# Editing a nanobody against a PqqD family protein

The target is a PqqD family protein from Bacteroidales: MRKRQGFVLRSVCGEQFLIAEGEENIDFGNLVSMNESSVFLWNSIADGQEFTVDTLVDTLLSEYDVPYDKAREDAEDLCNDMLRGGVIVE

The starting nanobody, numbered sequentially along its chain: EVQLVESGGGLVQAGGSLRLFCAASGFDSDYIIMAWLRQAPGKRREWVALIFSNGGIEYADSVKDRFTISRDNAKNTVSLQMNSLKPEDTAIYFCARLKYHGRALWGQGTQVTVSS

Co-folded model of the target and the binder:
Amino acid sequence: MRKRQGFVLRSVCGEQFLIAEGEENIDFGNLVSMNESSVFLWNSIADGQEFTVDTLVDTLLSEYDVPYDKAREDAEDLCNDMLRGGVIVE
Amino acid sequence: EVQLVESGGGLVQAGGSLRLFCAASGFDSDYIIMAWLRQAPGKRREWVALIFSNGGIEYADSVKDRFTISRDNAKNTVSLQMNSLKPEDTAIYFCARLKYHGRALWGQGTQVTVSS
């Protein structure tokens, strides 16, 4: 998986979202909402970097005190969200 | 599982008012946004009003000062008061909910028709 170009983090009412740069009419059905750990993971991936669910799990376990099963569930959910939202590609 | 059910749609003359209701059934404690969206014939579905779990509120420019979103957490309901209605407000209105790491949950929609 790799990041798609042209997405930025944007704060709205204290919540963060990945939004296409310059987009004013947000597709609510495909909006990718970001909590603190999701923002951290997004920023840990370089443009053009190939990554997997395992890449994200390792990053979560290195920075957060969470069980492996929780880290994996959260990483899988985030990847599925980002694929659905079109902000990453297979 | 949470389900969203809209009500309050109908036919109204221009300049009139309607109040839409969205009831959430089931357990729902971890959302970020409750929203109203609308889809006019031949148009994309577009957001109209947002209410955040932290109390923040946003309106689309086209409805600002005419529409009011409100939430009753005790009843798990969100409402949309629509005043000074225009023919351009004619659409199917949808209630939606967004969580972290998940698809938006949608209601079935309710038709609002504003006659000139």

Every structure and every effect of an edit described here is a model's prediction, not a measurement.

## 1. H101E

In the binder's CDR3, H101 hydrogen-bonds to target S38 and rests against D77 and L78. Can glutamate do the same job?

Result: Predicted affinity decreases, so the starting design remains the template, the best design so far. The model cannot place this candidate confidently. A negative charge near target D77 and D81 is probably unwelcome.

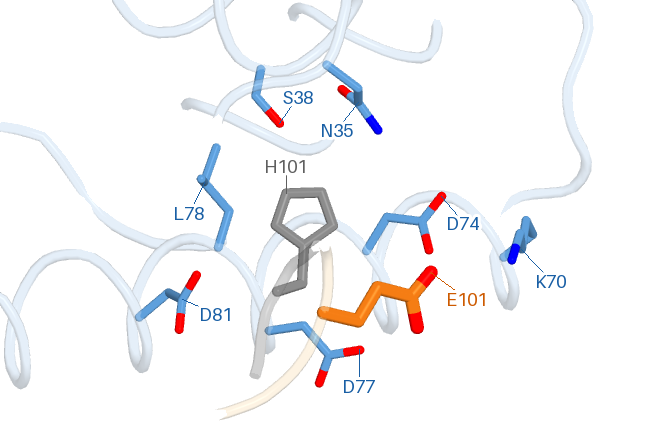
H101E, overlaid on the starting pose near target S38, D77, L78 and D81, with the old side chain gray, the new one orange and target residues blue. Only one of the repeated predictions is pictured each time, with dashes for its possible hydrogen bonds; the text goes by what most predictions agree on, which may be fewer bonds.

## 2. Y100R and H101N

Next to H101, binder Y100 hydrogen-bonds to target E15 and lies along S33, M34 and N35. What if arginine and asparagine replace these two rings?

Result: Computed binding goes down, and no reliable pose emerges. Arginine could in principle pair with E15, but the flat rings may matter more. Neither edit can be blamed separately.

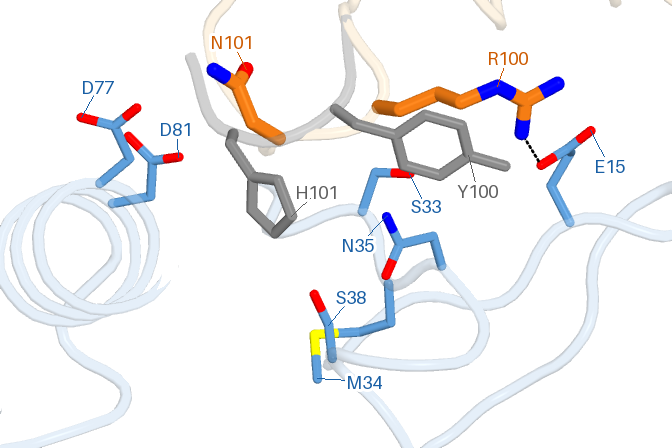
Y100R and H101N with target E15, S33, M34, N35 and S38.

## 3. G56M

G56, in the binder's CDR2, only grazes target C13. What does a methionine side chain do here?

Result: The candidate is less likely to bind, by the model, and its placement is uncertain. The loop may need glycine's flexibility or lack room for a side chain.

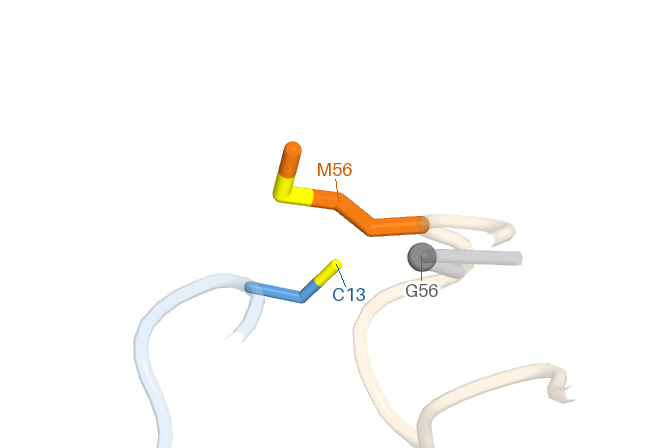
G56M beside target C13.

## 4. A96L and R103M

In the binder's CDR3, A96 touches target F28, and R103 lies against target R84. How do leucine and methionine fare in their places?

Result: Predicted affinity falls, without a trustworthy pose. Leucine might crowd F28, though the paired edits leave the cause open.

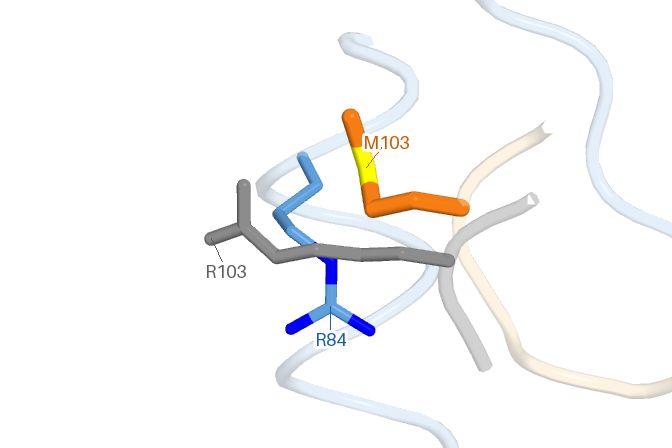
R103M beside target R84.

## 5. I33L

Binder I33, in CDR1, contacts target F17 and F28. Does moving its branch point, to make leucine, matter?

Result: Computed binding is about the same, and the template stays. L33 keeps F28 but loses F17. Binder W47 gains contact with F28 while A96 and L98 lose it, and H101 leaves target L78. The packing seems to rearrange without net benefit.

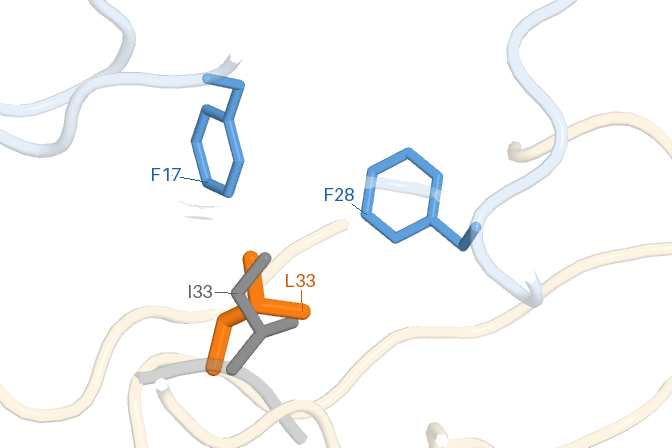
I33L with target F17 and F28.

## 6. L50M and R103P

The binder's CDR2 residue L50 hardly reaches target F28, while its R103 sits against target R84. What follows from methionine at 50 and proline at 103?

Result: Predicted affinity increases, and both edits enter the template. M50 now presses against F28, and P103 still touches R84. Methionine's reach may fill a gap, while proline removes a positive charge beside R84 and may stiffen the loop. Their separate contributions are unknown.

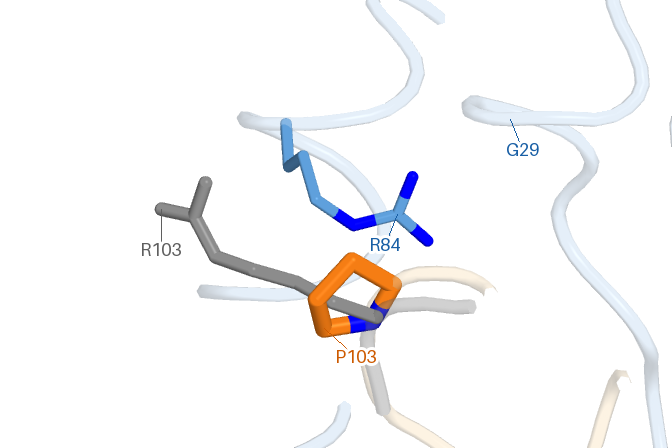
R103P near target G29 and R84.

## 7. F52V and G56R

Binder F52, in CDR2, covers target V12, C13, E15 and F17, and nearby G56 brushes C13. What happens with valine at 52 and arginine at 56?

Result: By the model, binding becomes less likely, and no pose is convincing. Valine probably covers too little surface, and arginine may intrude as methionine perhaps did at 56. Either could be responsible.

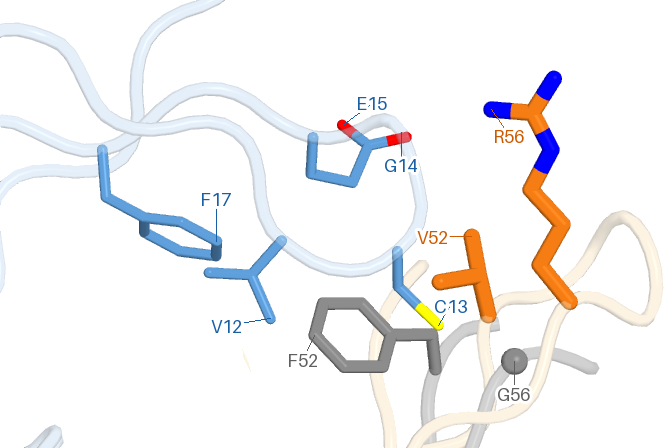
F52V and G56R with target V12, C13, E15 and F17.

## 8. I32V and L98S

The binder's I32, in CDR1, touches target E15, and its L98, in CDR3, contacts target F28 and L31. What do two smaller side chains bring?

Result: Computed binding drops, and the pose is unresolved. Putting polar serine against a hydrophobic patch is the likelier cost, but this candidate does not isolate it.

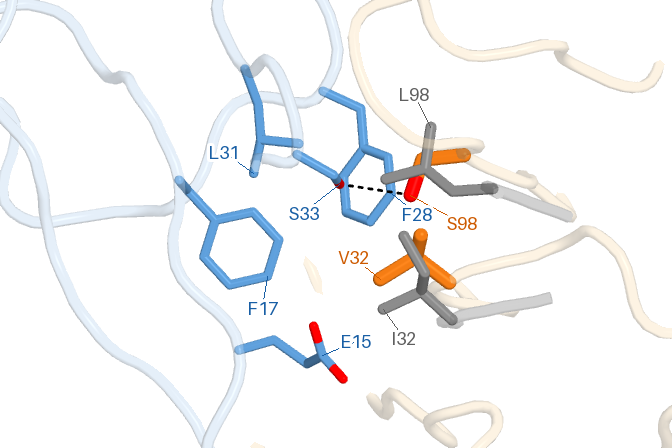
I32V and L98S with target E15, F17, F28, L31 and S33.

## 9. E58F

E58, in the binder's CDR2, lies against target V12 and C13. How does phenylalanine compare beside these nonpolar neighbors?

Result: Predicted affinity is essentially unchanged, so the template keeps E58. F58 touches the same residues, suggesting that reaching them matters more than charge.

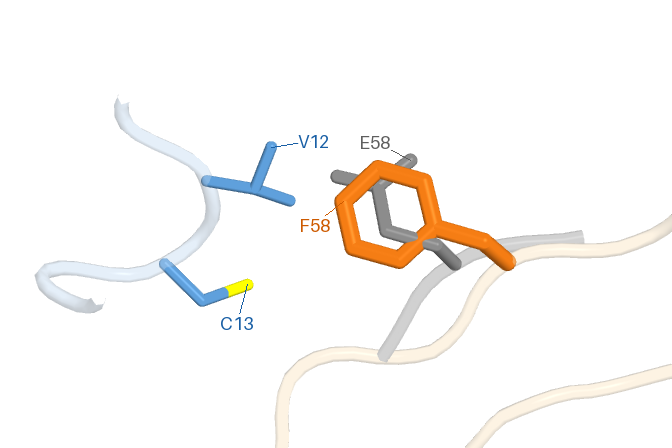
E58F with target V12 and C13.

## 10. L98I

Binder L98 contacts target F28 and L31. Is its isomer, isoleucine, interchangeable with it?

Result: The candidate is less likely to bind, by the model. I98 keeps F28 but loses L31. Binder A96 and A104 also leave F28, and E58 leaves target V12. Branching closer to the backbone probably fits this hydrophobic cluster less well.

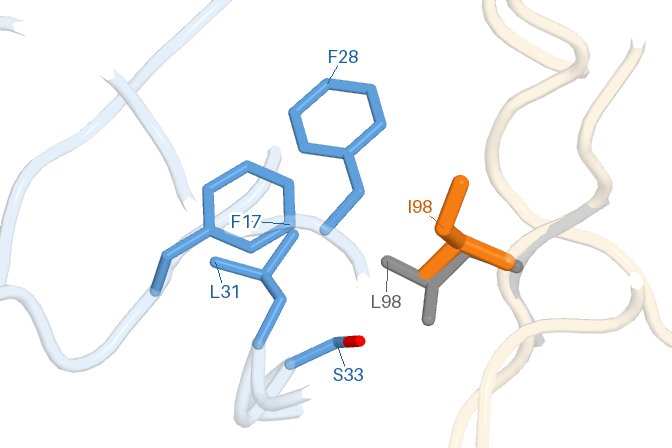
L98I with target F17, F28, L31 and S33.

## 11. G102K

In the binder's CDR3, G102 makes backbone hydrogen bonds to target D81 and R84. What does lysine do between an acid and a base?

Result: Computed binding goes up, and K102 joins the template. It lies against D81 and forms a salt bridge with it, which plausibly outweighs the nearby positive charge of R84 and the lost backbone bonds. Binder L98 also gains contact with target F17 and S33, and Y100 settles against E15.

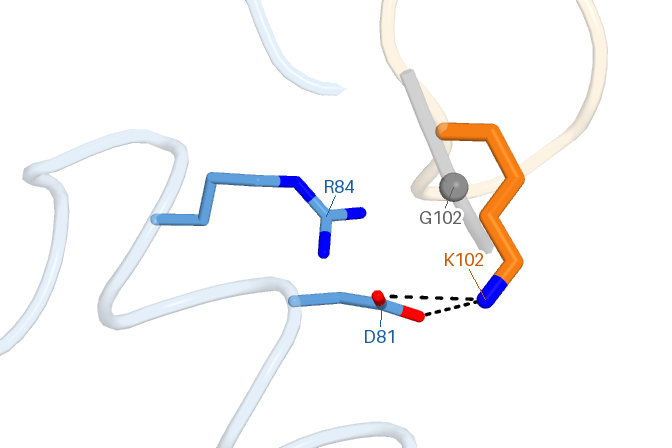
G102K with target D81 and R84.

## 12. Y100N

Binder Y100 hydrogen-bonds to target E15 and, through its backbone, to S33, while touching both as well as M34 and N35. Can a small amide substitute?

Result: Predicted affinity decreases sharply. N100 merely skims S33. Binder M50 loses target F28 and L98 loses F17 and S33, although I32 gains F17. Tyrosine apparently supplies both the reach to E15 and a broad packing surface.

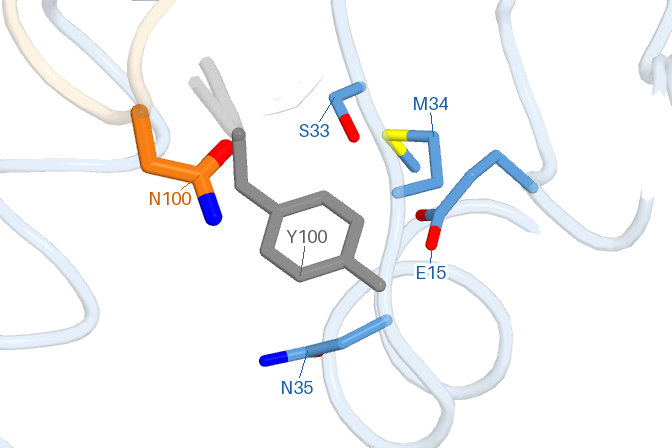
Y100N with target E15, S33, M34 and N35.

## 13. E58D and P103L

Binder E58 rests on target V12 and C13, and binder P103 on target R84. What comes of shortening the acid and exchanging proline for leucine?

Result: Computed binding goes down a long way. D58 scarcely reaches V12, while L103 still meets R84. Binder H101 and K102 gain contacts with target D77, but framework R44 loses its salt bridge to target E23 and R45 its hydrogen bond to N25. Shorter reach, a looser CDR3 or both may shift the binder.

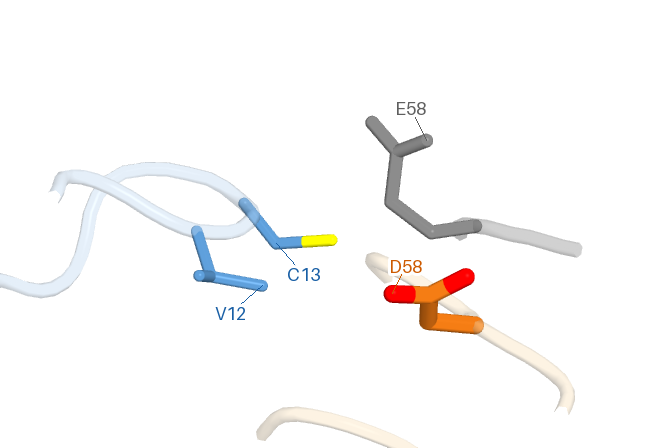
E58D with target V12 and C13.

## 14. F52I

Binder F52 spans target V12, C13, E15 and F17. Does isoleucine, also hydrophobic, serve as well?

Result: This candidate is far less likely to bind, by the model, which finds no dependable pose. With only one edit made, the likely lesson is that this surface needs the ring's breadth.

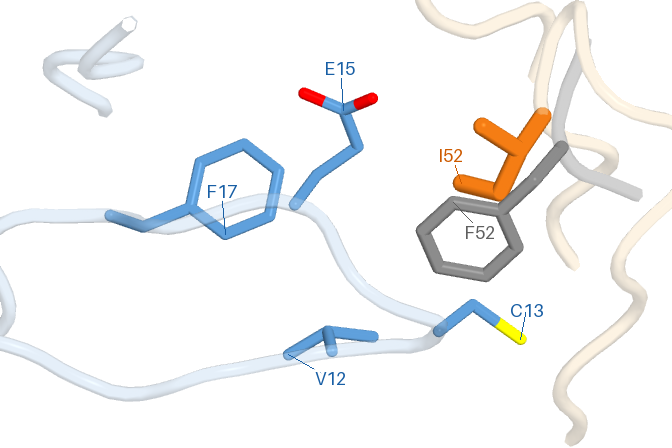
F52I with target V12, C13, E15 and F17.

## 15. H101N

Binder H101 now hydrogen-bonds to target S38, bonds to S33 through its backbone, and contacts M34, L78 and D81. What does asparagine do as the only edit?

Result: Predicted affinity falls steeply. N101 retains the S38 bond, the backbone pairing with S33 and the L78 contact, but loses M34 and D81. Binder R45 also loses its bond to target N25. Hydrogen bonding alone seems insufficient without the ring's packing.

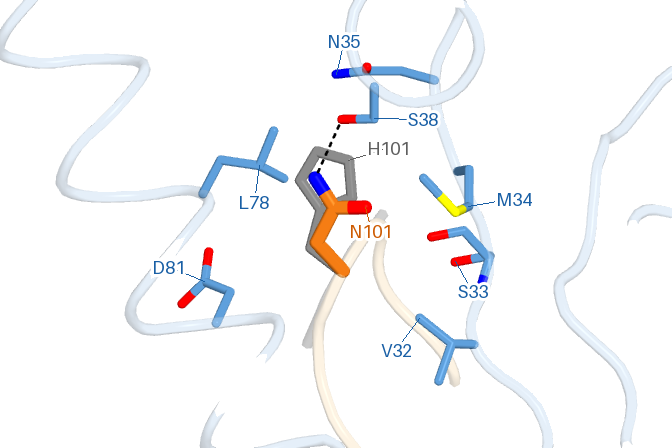
H101N with target S33, M34, S38, L78 and D81.

## 16. F52L and I57L

In the binder's CDR2, F52 covers target V12, C13, E15 and F17, while I57 just brushes C13. How does leucine do at both positions?

Result: Computed binding drops greatly. L52 reaches only C13 and E15, and L57 makes no lasting contact. Binder I33 and S53 gain contacts with E15, but I33 and A96 leave target F28, and W47 leaves I26. This fits a need for the ring at 52, though I57L may contribute.

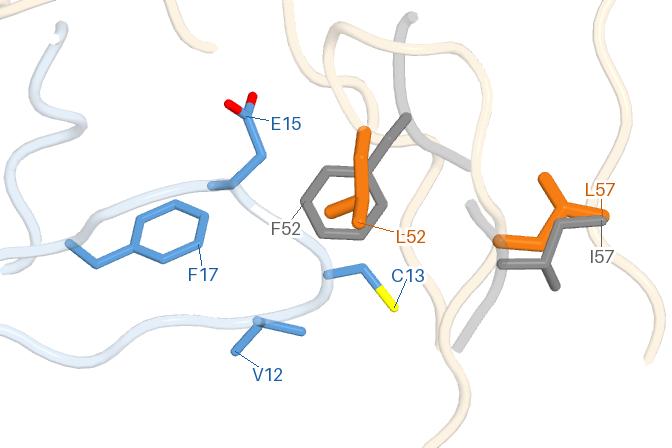
F52L and I57L with target V12, C13, E15 and F17.

## 17. I33P

Binder I33 lies against target F17 and F28. What is the effect of proline here?

Result: By the model, binding is much less likely, and the pose is uncertain. Proline offers less reach and no backbone NH, so it may both weaken the packing and distort CDR1.

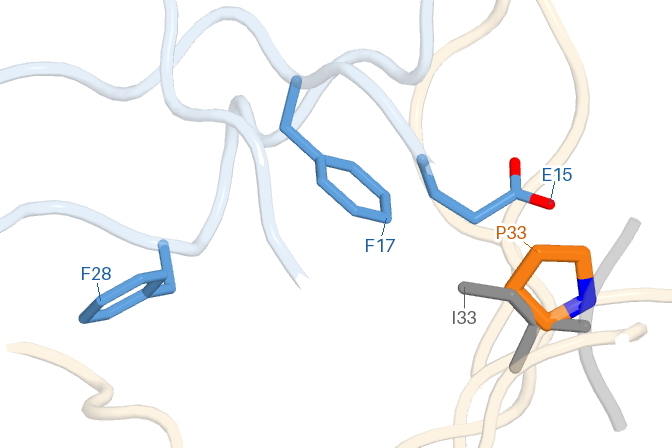
I33P with target E15, F17 and F28.

## 18. A35L

A35, in the binder's CDR1, touches target F28. What does a larger hydrophobic side chain do against that ring?

Result: There is a large decrease in predicted affinity. L35 still touches F28, and binder W47 now does too, but I33 loses it. W47 also leaves target I26, and R45 loses its bond to N25. Alanine probably leaves room that F28 needs.

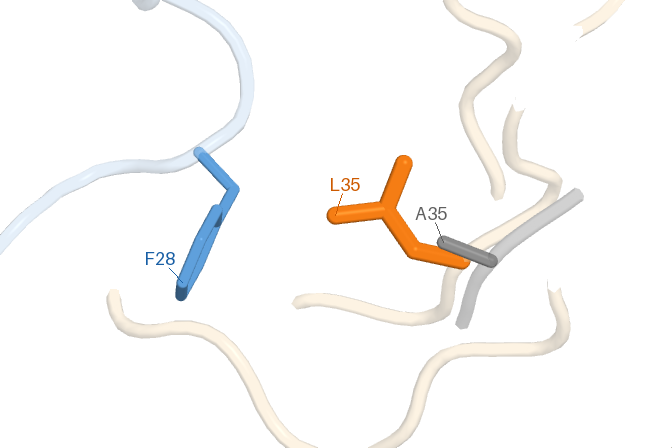
A35L beside target F28.

## 19. I32V and I33L

In this template, binder I32 only grazes target F17 and S33, while I33 contacts F17 and F28. What happens when valine and leucine arrive together?

Result: Computed binding goes up, and both edits are kept. V32 rests against target E15, and L33 holds both phenylalanines. Binder L98 loses F28, and K99 and H101 each lose a backbone bond to target S33, so the contacts do not clearly explain the gain. I33L alone made little difference on the starting design, so the benefit may come from I32V, the pairing or the intervening edits.

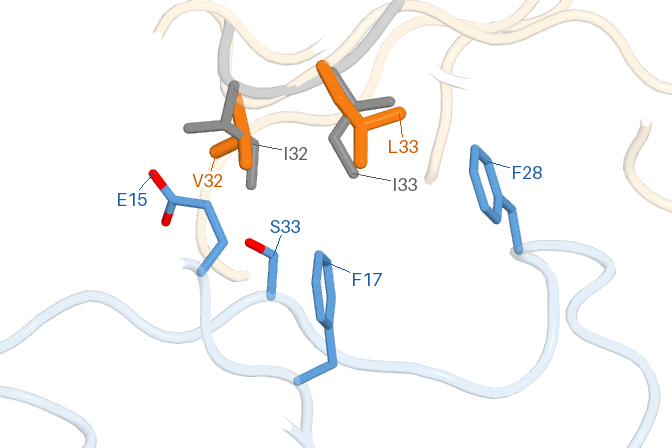
I32V and I33L with target E15, F17, F28 and S33.

## What the predictions favor

The best design carries I32V, I33L, L50M, G102K and R103P: EVQLVESGGGLVQAGGSLRLFCAASGFDSDYVLMAWLRQAPGKRREWVAMIFSNGGIEYADSVKDRFTISRDNAKNTVSLQMNSLKPEDTAIYFCARLKYHKPALWGQGTQVTVSS

Its predicted affinity is far higher than the starting design's, with moderate confidence in the modelled interface.

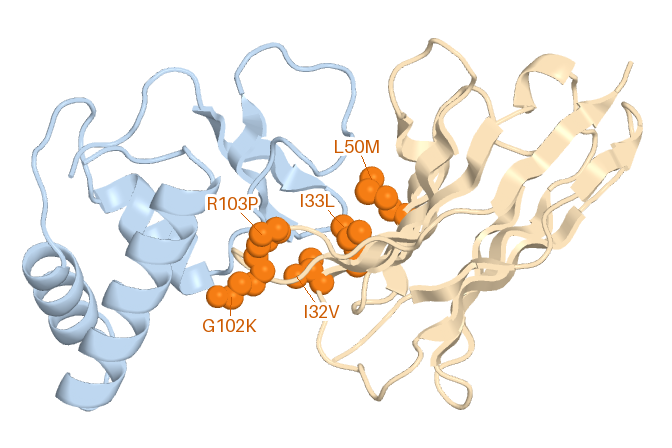
The final complex, with the target pale blue, the binder pale orange and the side chains that differ from the start as orange spheres.

The predictions favor a closely fitted hydrophobic pocket for target F28, lined by binder L33, A35, L37, M50, A96 and W106, with L98 alongside on target F17 and L31. Shape counts here: position 35 does better small, and 98 prefers leucine to isoleucine.

They also favor three rings on the binder. F52 covers the target from V12 to F17, Y100 bonds to target E15 while lying along S33 to N35, and H101 bonds to target S38 while touching M34, L78 and D81.

Around these, the model prefers lysine at binder 102 to pair with target D81, and a side chain at 58 long enough to reach target V12 and C13. Valine at 32 and proline at 103 belong to the best design, though neither was tested alone.

The edits to avoid, by these predictions, are replacing any of the three rings with a non-aromatic side chain, placing an acid at 101, adding bulk at 35 or 56, and putting proline at 33.